# Redesigning a nanobody against a CENP-V/GFA domain protein

The target is a CENP-V/GFA domain-containing protein from Glomerellales.

Target sequence, possibly a single domain: MAISSCLCQALKIKIPGRPMAAALCHCSDCRKISGGAFGFNWVVALKDVEITGIPKTFSTTANSGNTVTSHFCNNCGVTLWRDGPASDGLMYLKAGTLDDFNDQKSVTPMAEIFVSKRLSWLGPVPGAAQKLEMK

Starting nanobody, numbered sequentially rather than by an antibody scheme: QVQLVETGGGLVQPGGSLRLSCAASGFTFSDHDFGWARQVPGKGLEWVSYIRYNGLRMYQDSVKGRFTISRDNAKSTVYLQMNSLKPEDTAVYYCATRNARQPGSIDSESWGQGTQVTVSS

A model of the two together, with the target as the first chain:
Amino acid sequence: MAISSCLCQALKIKIPGRPMAAALCHCSDCRKISGGAFGFNWVVALKDVEITGIPKTFSTTANSGNTVTSHFCNNCGVTLWRDGPASDGLMYLKAGTLDDFNDQKSVTPMAEIFVSKRLSWLGPVPGAAQKLEMK
Amino acid sequence: QVQLVETGGGLVQPGGSLRLSCAASGFTFSDHDFGWARQVPGKGLEWVSYIRYNGLRMYQDSVKGRFTISRDNAKSTVYLQMNSLKPEDTAVYYCATRNARQPGSIDSESWGQGTQVTVSS
């Protein structure tokens, strides 16, 4: 089991110690949400998570017309995950919020998505599939 | 028009149990998230529990293990089972909802009128 949490600990997520998938996302939304050069997501099944605390949410409409909802701590502002109907049953956990992140040293992203938007000073992750969009 | 009607409040002794119900109408129930918030005397409104359209349940730390939220889409009703009640659980409990399929601003919830829960000897 692994634990993800916000800075103030009001919001915690207990999850399996290994994700179904791990990926980098280079789209502009993921950069804005993370405040970094890209998003780093663990994909986990919602049925396998236990959430403590109640997040604030913000929803946007993707190009597909589907709603995507960000879940963040209303006290300290950290975004822990995103989900929506297009990803029904799945949680896109922000992997940087894992408390024991370094214990996952062998977990390399299996894919990078929206790679046409990757900042030019970043090299591709070795071994990761390079995808123009979500798939 | 969105309507939420809470029932099931009352007076109970410490250690007792209550089950709150929130009957919903005027919208597609299965598209909505629901929550229970409480107004403790002298304090602000706080979220207690939340259930997403897909059944994902969330709880404030102080009630986790004692309270259980559930939903019955066929009856358009949300429940809060409250066990091991404490005097600090005394509050007016409100049911709230938002359309999970609609792009939303913060504060887009619709609220019921509330039901009083009093935990006292």
């Amino acid at each position: 089991m692994a634990i993800s949490s916000c800075l103030c600990q009001a919001l915690k997520i207990k999850i399996p110690g290994r994700p179904m998938a791990a990926a980098l996302c280079h789209c502009s939304d993921c950069r804005k949400i993370s405040g970094g050069a890209f998003g780093f997501n663990w994909v986990v099944a919602l049925k396998d998570v236990e959430i403590t605390g109640i997040p604030k949410t913000f929803s946007t409409t993707a190009n597909s017309g589907n709603t995507v909802t960000s879940h963040f701590c209303n006290n300290c502002g950290v975004t822990l995950w995103r989900d929506g109907p297009a990803s029904d049953g799945l949680m896109y956990l922000k992997a940087g919020t894992l408390d024991d992140f370094n214990d996952q040293k062998s977990v390399t992203p299996m894919a990078e998505i929206f790679v046409s938007k990757r900042l030019s000073w970043l090299g591709p992750v070795p071994g990761a599939a390079q995808k123009l969009e979500m798939k | 028009q969105v309507q939420l009607v809470e029932t099931g409040g009352g007076l109970v002794q410490p250690g007792g149990s209550l089950r709150l119900s929130c009957a919903a109408s005027g919208f597609t129930f299965s598209d909505h998230d629901f929550g229970w918030a409480r107004q403790v005397p002298g304090k602000g409104l706080e979220w207690v529990s939340y259930i997403r359209y897909n059944g994902l349940r969330m709880y404030q730390d102080s009630v986790k293990g004692r309270f259980t939220i559930s939903r019955d889409n066929a009856k358009s009703t949300v429940y809060l089972q409250m066990n091991s009640l404490k005097p600090e659980d005394t509050a007016v409990y409100y049911c709230a909802t938002r359309n999970a399929r609609q792009p939303g601003s913060i504060d887009s919830e619709s609220w019921g009128q509330g039901t009083q829960v009093t935990v006292s000897s």

All structures and binding effects here come from computation, not from experiment.

## 1. Tyr59 and Arg98

The binder gets phenylalanine in place of Tyr59, whose backbone hydrogen-bonds to that of target Gly53, and valine in place of Arg98, which grazes target Thr57 and Ser59. Predicted binding is diminished, so the starting nanobody remains the current lead.

No reliable pose emerges. Phenylalanine could make the same backbone bond, so the old contacts do not explain the loss.

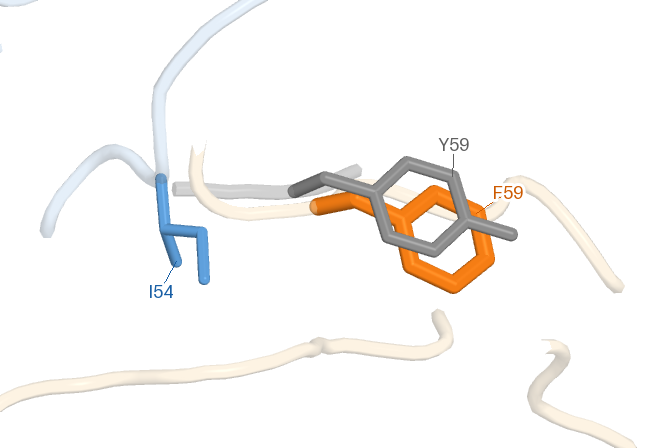
Phenylalanine in place of Tyr59 near target Ile54, with the old side chain gray, the new one orange and the target blue. Dashes in these pictures mark polar contacts in a single prediction; the description keeps to bonds found in a majority of the models.

## 2. Leu56 and Gly104

This design has arginine in place of Leu56, a CDR2 residue resting on target Leu46 and Ile51, and leucine in place of Gly104, which brushes target Phe58 and Ser59 from CDR3. The pair is predicted to be strongly affinity-lowering.

The binding mode is uncertain. A charge may be unwelcome on that hydrophobic patch, or CDR3 may need glycine's flexibility.

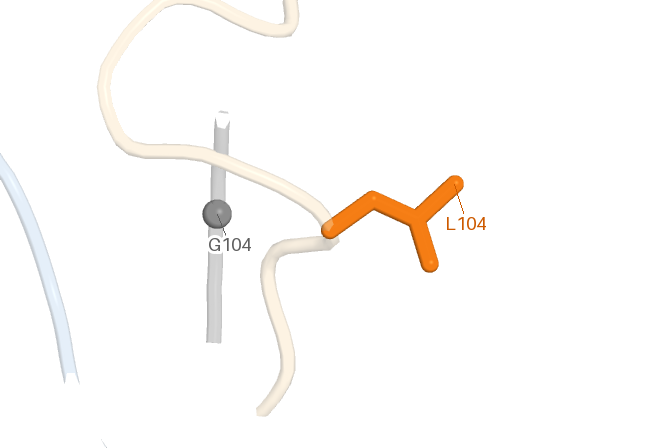
Leucine in place of Gly104, overlaid on the current lead's pose, with no target residue near enough to draw.

## 3. Arg52 and Met58

Threonine goes in place of Arg52, which hydrogen-bonds to target His71 and forms a salt bridge with Asp83. Tyrosine goes in place of Met58, which nestles against target Ile51, Pro55 and Trp81. With both engineered in, the target is expected to find the binder a far looser partner.

There is no dependable pose to inspect, but a rigid ring may fit poorly where flexible methionine sat.

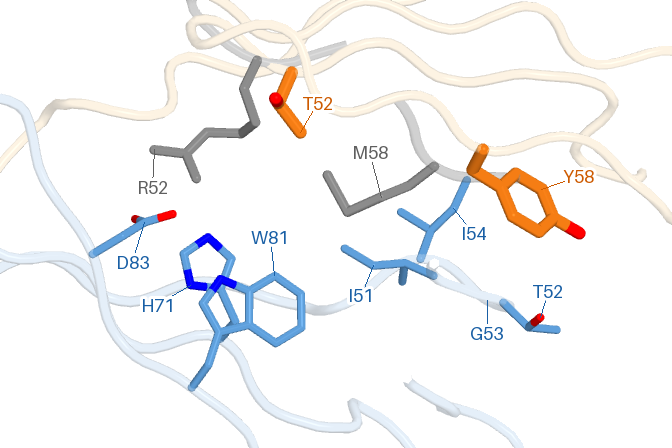
Tyrosine in place of Met58 and threonine in place of Arg52, with target Ile51, His71, Trp81 and Asp83.

## 4. Met58 and Ala100

Here histidine goes in place of Met58, on that same hydrophobic patch, and glutamine in place of Ala100, which skims target Thr67. Think of this as a large downgrade to predicted binding.

Again the binder cannot be placed with confidence. Both designs that replace Met58 do badly, which suggests methionine matters, although neither isolates it.

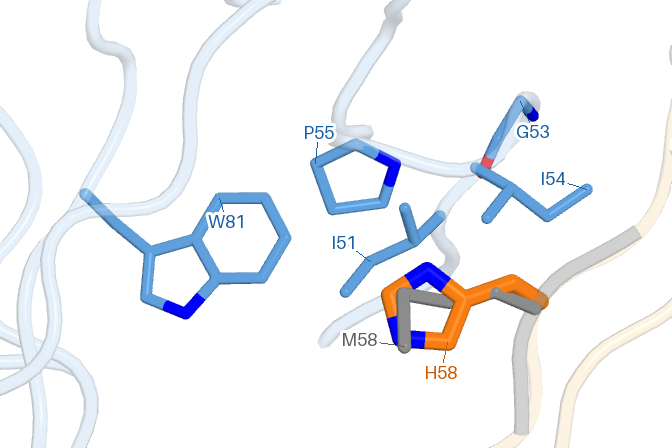
Histidine in place of Met58, with target Ile51, Pro55 and Trp81.

## 5. Pro103 and Ile106

CDR3 receives threonine in place of Pro103, which lightly touches target Ser59 and Thr61, and valine in place of Ile106, which leans on target Lys56. Carrying both, the binder is improved in predicted binding and becomes the current lead.

Thr103 settles against target Ser59 and Thr60, Val106 just reaches target Phe58, and binder Tyr53 now meets target Pro85. The loop may fit this target strand better, though the credit cannot be divided.

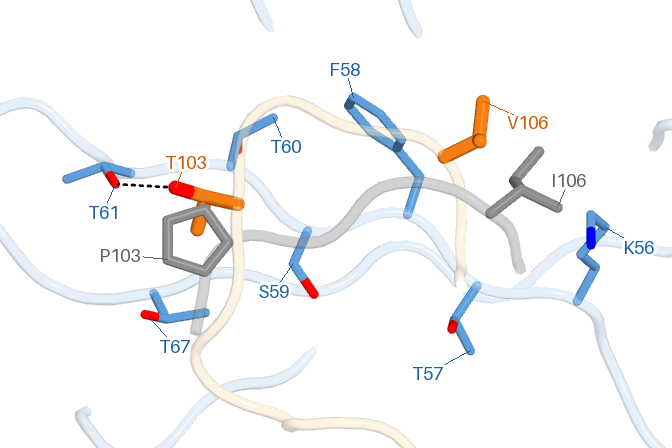
Threonine in place of Pro103 and valine in place of Ile106, along target Lys56 to Thr61.

## 6. Arg101

The only change is tyrosine in place of Arg101, which makes glancing contact with target Thr67 and Pro85. Modelled binding is enhanced, and this becomes the current lead.

Tyr101 lies against target Pro85. Aromatic rings pair well with proline, which probably outweighs the packing lost between binder Leu56 and target Leu46, and between binder Met58 and target Trp81.

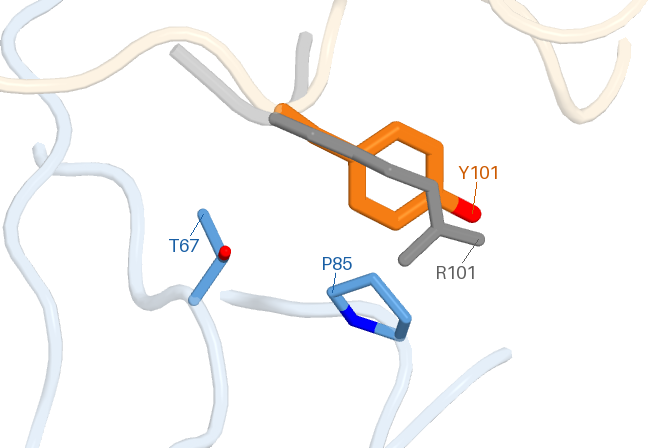
Tyrosine in place of Arg101, with target Thr67 and Pro85.

## 7. Arg52 and Asn54

Leucine goes in place of Arg52, the partner of target His71 and Asp83, and glycine in place of Asn54, which grazes target Leu46 and Asp88. This design is computed to be affinity-lowering.

Leu52 gives up both polar bonds and Gly54 holds no steady contact, although binder Tyr53 gains a hydrogen bond to the backbone of target Gly84. A greasy side chain beside aspartate, or a floppier CDR2, could be responsible.

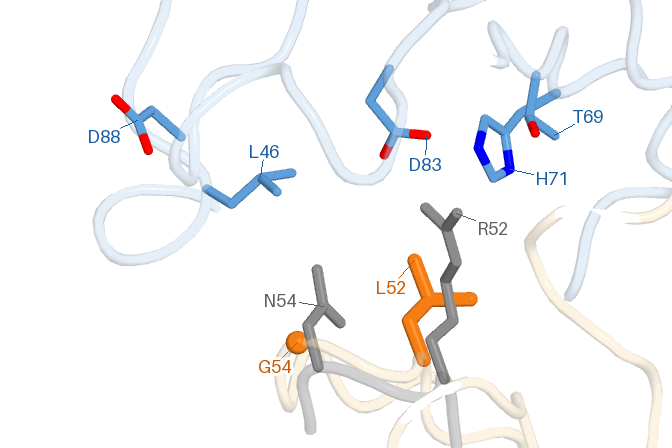
Leucine in place of Arg52 and glycine in place of Asn54, with target Leu46, His71, Asp83 and Asp88.

## 8. Tyr53 and Tyr101

Both binder rings on target Pro85 change, with histidine in place of Tyr53 and glycine in place of Tyr101. The target is predicted to find this binder a looser partner.

Neither new residue keeps a stable contact, and binder Lys64 loses its bond to target Ile51. New hydrogen bonds from CDR3 to the target backbone at Pro55 and Thr57 apparently cannot make up for uncovering Pro85.

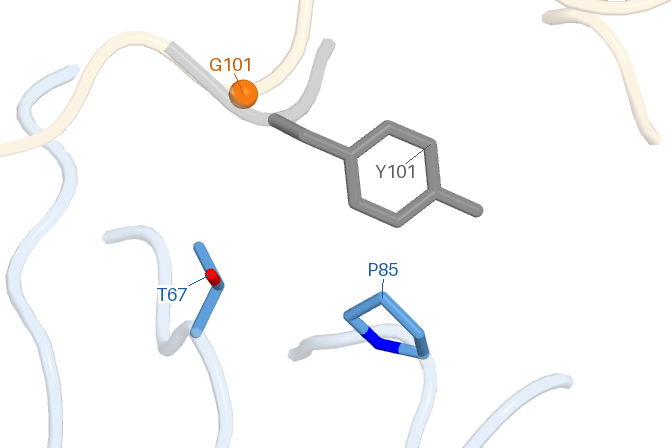
Glycine in place of Tyr101, with target Thr67 and Pro85.

## 9. Arg52 and Ser105

This design puts lysine in place of Arg52, still bonded to target His71 and Asp83, and glutamine in place of Ser105, which brushes target Thr57 and Phe58. Think of it as an upgrade to computed binding, and the new current lead.

Lys52 keeps both polar bonds, and Gln105 stays peripheral. Binder Met58 regains target Trp81 and binder Lys64 closes onto target Thr52, so the benefit may be indirect.

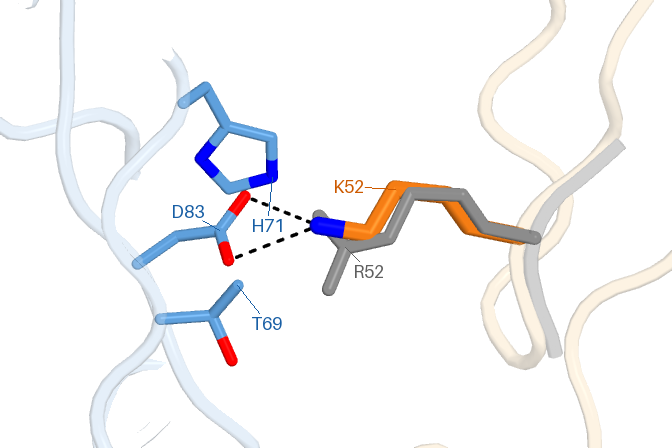
Lysine in place of Arg52, with target Thr69, His71 and Asp83.

## 10. Tyr101

Valine goes in place of Tyr101, which covers target Pro85. Carrying it, the binder is impaired in predicted binding relative to the current lead.

Val101 only grazes target Thr67. Being hydrophobic seems insufficient here, presumably because valine is too short to reach the proline.

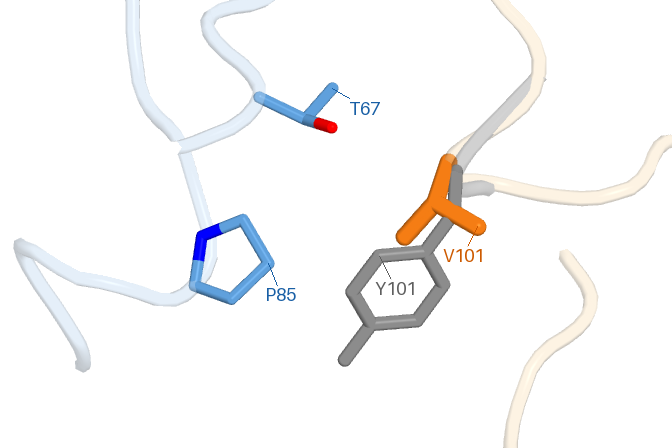
Valine in place of Tyr101, with target Thr67 and Pro85.

## 11. Lys52 and Tyr53

CDR2 gets threonine in place of Lys52, which bonds to target His71 and Asp83, and leucine in place of Tyr53, which rests on target Pro85. Predicted binding is enhanced, making this the current lead.

Thr52 has no lasting contact, so the salt bridge is dispensable in this setting. Leu53 stays on target Pro85, binder Asn54 hydrogen-bonds to the backbone of target Gly84, and binder Leu56 reaches target Trp81. Smaller side chains may let CDR2 sit closer. Since design 3 also had Thr52, suspicion there shifts toward its Tyr58.

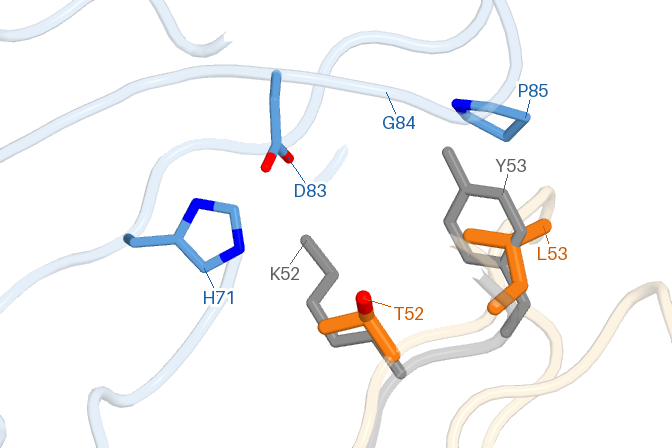
Leucine in place of Tyr53 and threonine in place of Lys52, with target His71, Asp83, Gly84 and Pro85.

## 12. Leu56 and Ala100

Tyrosine goes in place of Leu56, which contacts target Leu46, Ile51 and Trp81, and threonine in place of Ala100, which skims target Ser59, Thr67, Thr69 and Pro85. The design is modelled as strongly affinity-lowering.

Tyr56 keeps target Leu46 and Ile51 and bonds to the backbone of Val49, while Thr100 engages target Thr57 and Ser59. However, binder positions 56 and 58 lose target Trp81, and Leu53 and Asn54 let go of target Pro85 and Gly84. The added bulk probably unseats CDR2.

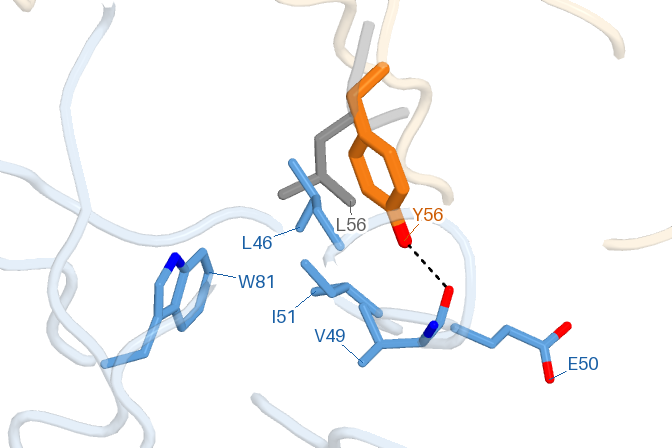
Tyrosine in place of Leu56, with target Leu46, Val49, Ile51 and Trp81.

## 13. Ala100 and Thr103

The changes are glycine in place of the lightly engaged Ala100 and proline in place of Thr103, which lies on target Ser59 and Thr60. With these built in, the target is expected to find the binder a much looser partner.

Pro103 retains only target Thr60, and the Gly100 backbone bonds to target Ser59. CDR3 gains other hydrogen bonds, but binder Leu53, Asn54 and Leu56 lose target Pro85, Gly84 and Trp81, respectively. Altering one loop's flexibility may shift its neighbor.

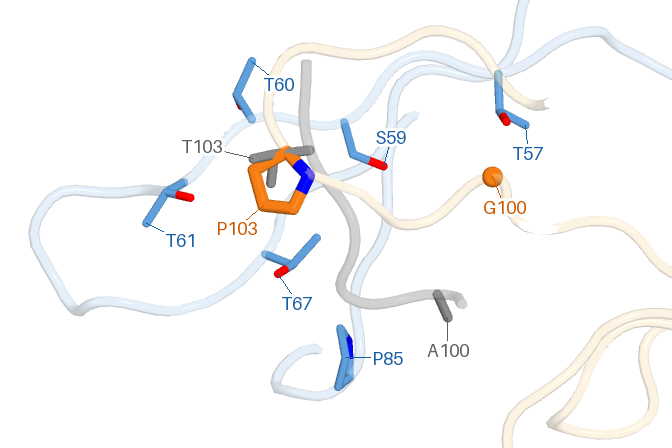
Proline in place of Thr103 and glycine in place of Ala100, with target Ser59, Thr60, Thr67 and Pro85.

## 14. Tyr50 and Leu56

Isoleucine goes in place of Tyr50, which presses on target Ile54, and phenylalanine in place of Leu56, amid target Leu46, Ile51 and Trp81. Consider this a major downgrade to predicted binding.

No trustworthy pose results. Phenylalanine may be too bulky at 56, though losing the Tyr50 ring could matter as much.

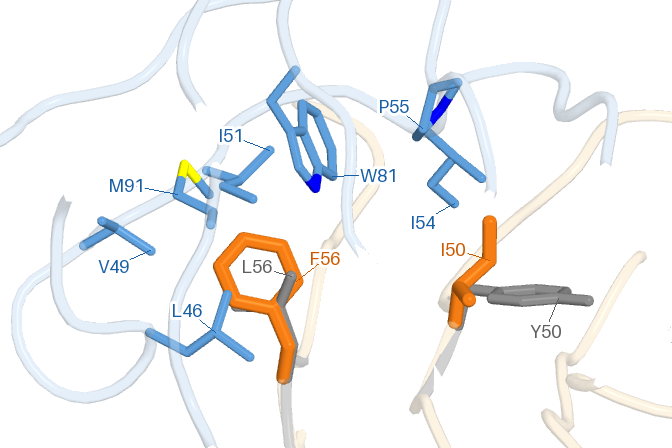
Phenylalanine in place of Leu56 and isoleucine in place of Tyr50, overlaid on the current lead's pose, with target Leu46, Ile51, Ile54 and Trp81.

## 15. Leu53 and Tyr101

This design has lysine in place of Leu53 and phenylalanine in place of Tyr101, the two binder residues against target Pro85. Carrying them, the binder is severely impaired in computed binding.

Its placement is unresolved. A charge beside the proline is a plausible cause, but a role for tyrosine's hydroxyl cannot be excluded.

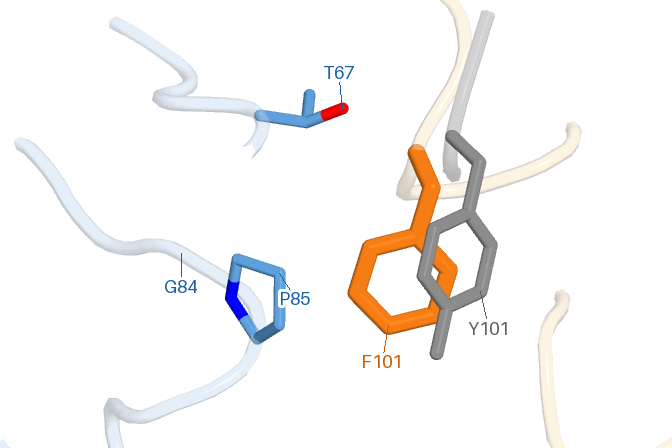
Phenylalanine in place of Tyr101, with target Thr67, Gly84 and Pro85.

## 16. Tyr59 and Tyr101

Leucine goes in place of Tyr59, the backbone partner of target Gly53, and threonine in place of Tyr101, on target Pro85. Modelled binding is greatly diminished.

Leu59 keeps the backbone bond, while Thr101 leaves the proline and bonds through its backbone to target Thr67. Binder Lys64 loses contacts along target Glu50 to Thr52, hinting that Tyr59 supports this edge of the interface. Either loss could contribute.

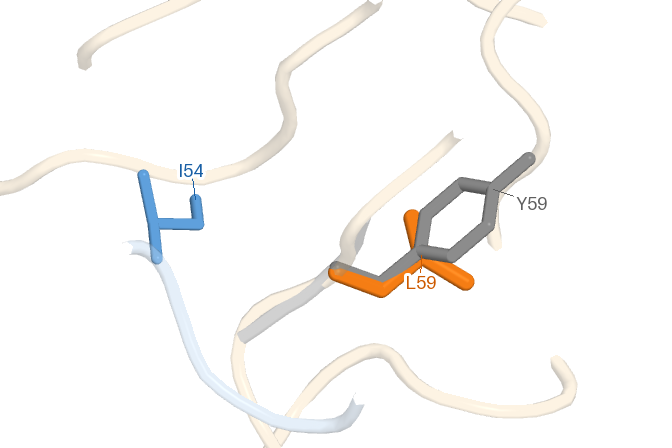
Leucine in place of Tyr59, near target Ile54.

## 17. Tyr101

The single change is glutamate in place of Tyr101, the ring on target Pro85. It is predicted to be sharply affinity-lowering.

Glu101 still contacts the proline and adds a hydrogen bond to target Thr67, and binder Arg98 gains one to target Thr57. The contacts therefore do not explain the drop. Partly burying a carboxylate may cost more than those bonds return.

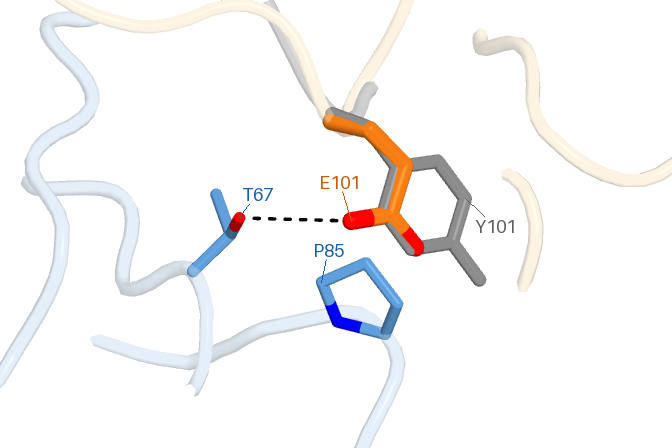
Glutamate in place of Tyr101, with target Thr67 and Pro85.

## 18. Leu56 and Gln102

Tryptophan goes in place of Leu56, on target Leu46, Ile51 and Trp81, and threonine in place of Gln102, which brushes target Ser59. The target is predicted to find this a far looser partner.

No convincing pose is found. Crowding at 56 would fit the other large replacements there, although each came with a second change.

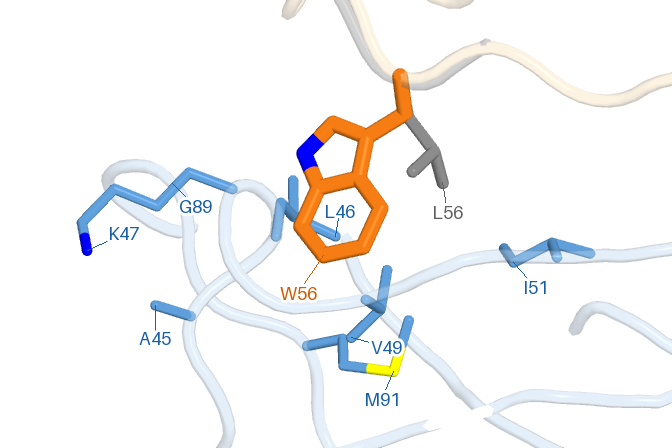
Tryptophan in place of Leu56, overlaid on the current lead's pose, with target Leu46, Val49, Ile51 and Met91.

## The best design and what the target wants

Design 11 is the best overall, with a confidently modelled interface and far better predicted binding than the start. It accumulates Thr52, Leu53, Tyr101, Thr103, Gln105 and Val106.

Final sequence: QVQLVETGGGLVQPGGSLRLSCAASGFTFSDHDFGWARQVPGKGLEWVSYITLNGLRMYQDSVKGRFTISRDNAKSTVYLQMNSLKPEDTAVYYCATRNAYQTGQVDSESWGQGTQVTVSS

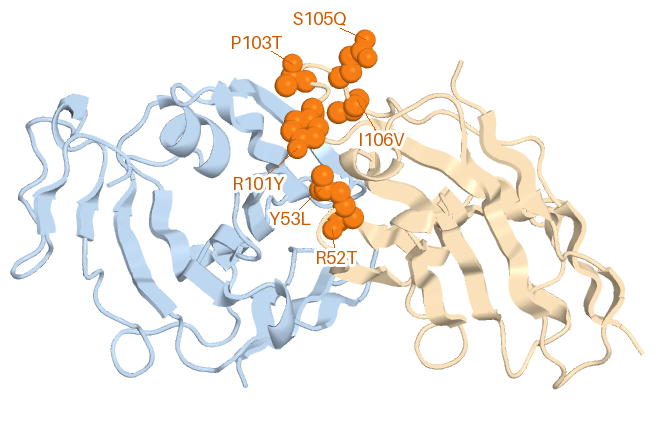
The final complex, with the target pale blue, the binder pale orange and side chains that differ from the start as orange spheres.

The predictions favor moderately sized, nonaromatic hydrophobic side chains on the target patch formed by Leu46, Ile51, Pro55 and Trp81, namely leucine at binder 56 and methionine at 58. They also favor covering target Pro85 with tyrosine at binder 101 and leucine at 53, alongside a small Thr52 and an Asn54 that bonds to the backbone of target Gly84.

In CDR3, the favored arrangement follows the target strand from Lys56 to Thr60. Binder Thr103 and Val106 supply packing, Arg98 and the Gly104 backbone hydrogen-bond to target Ser59, and binder Asp107 pairs with target Lys56. Several original contacts also persist: binder Trp47 and Tyr50 on target Ile54, binder Tyr59 at target Gly53, and binder Asp61 and Lys64 on target Thr52, with the lysine also bridging to target Glu50. None of these is tested alone.

The predictions disfavor designs with rings or charges at binder 56, rings at 58, lysine at 53, or a small or acidic residue at 101. Extra hydrogen bonds repeatedly fail to compensate for lost packing, so the modelled priority is keeping target Trp81 and Pro85 snugly covered.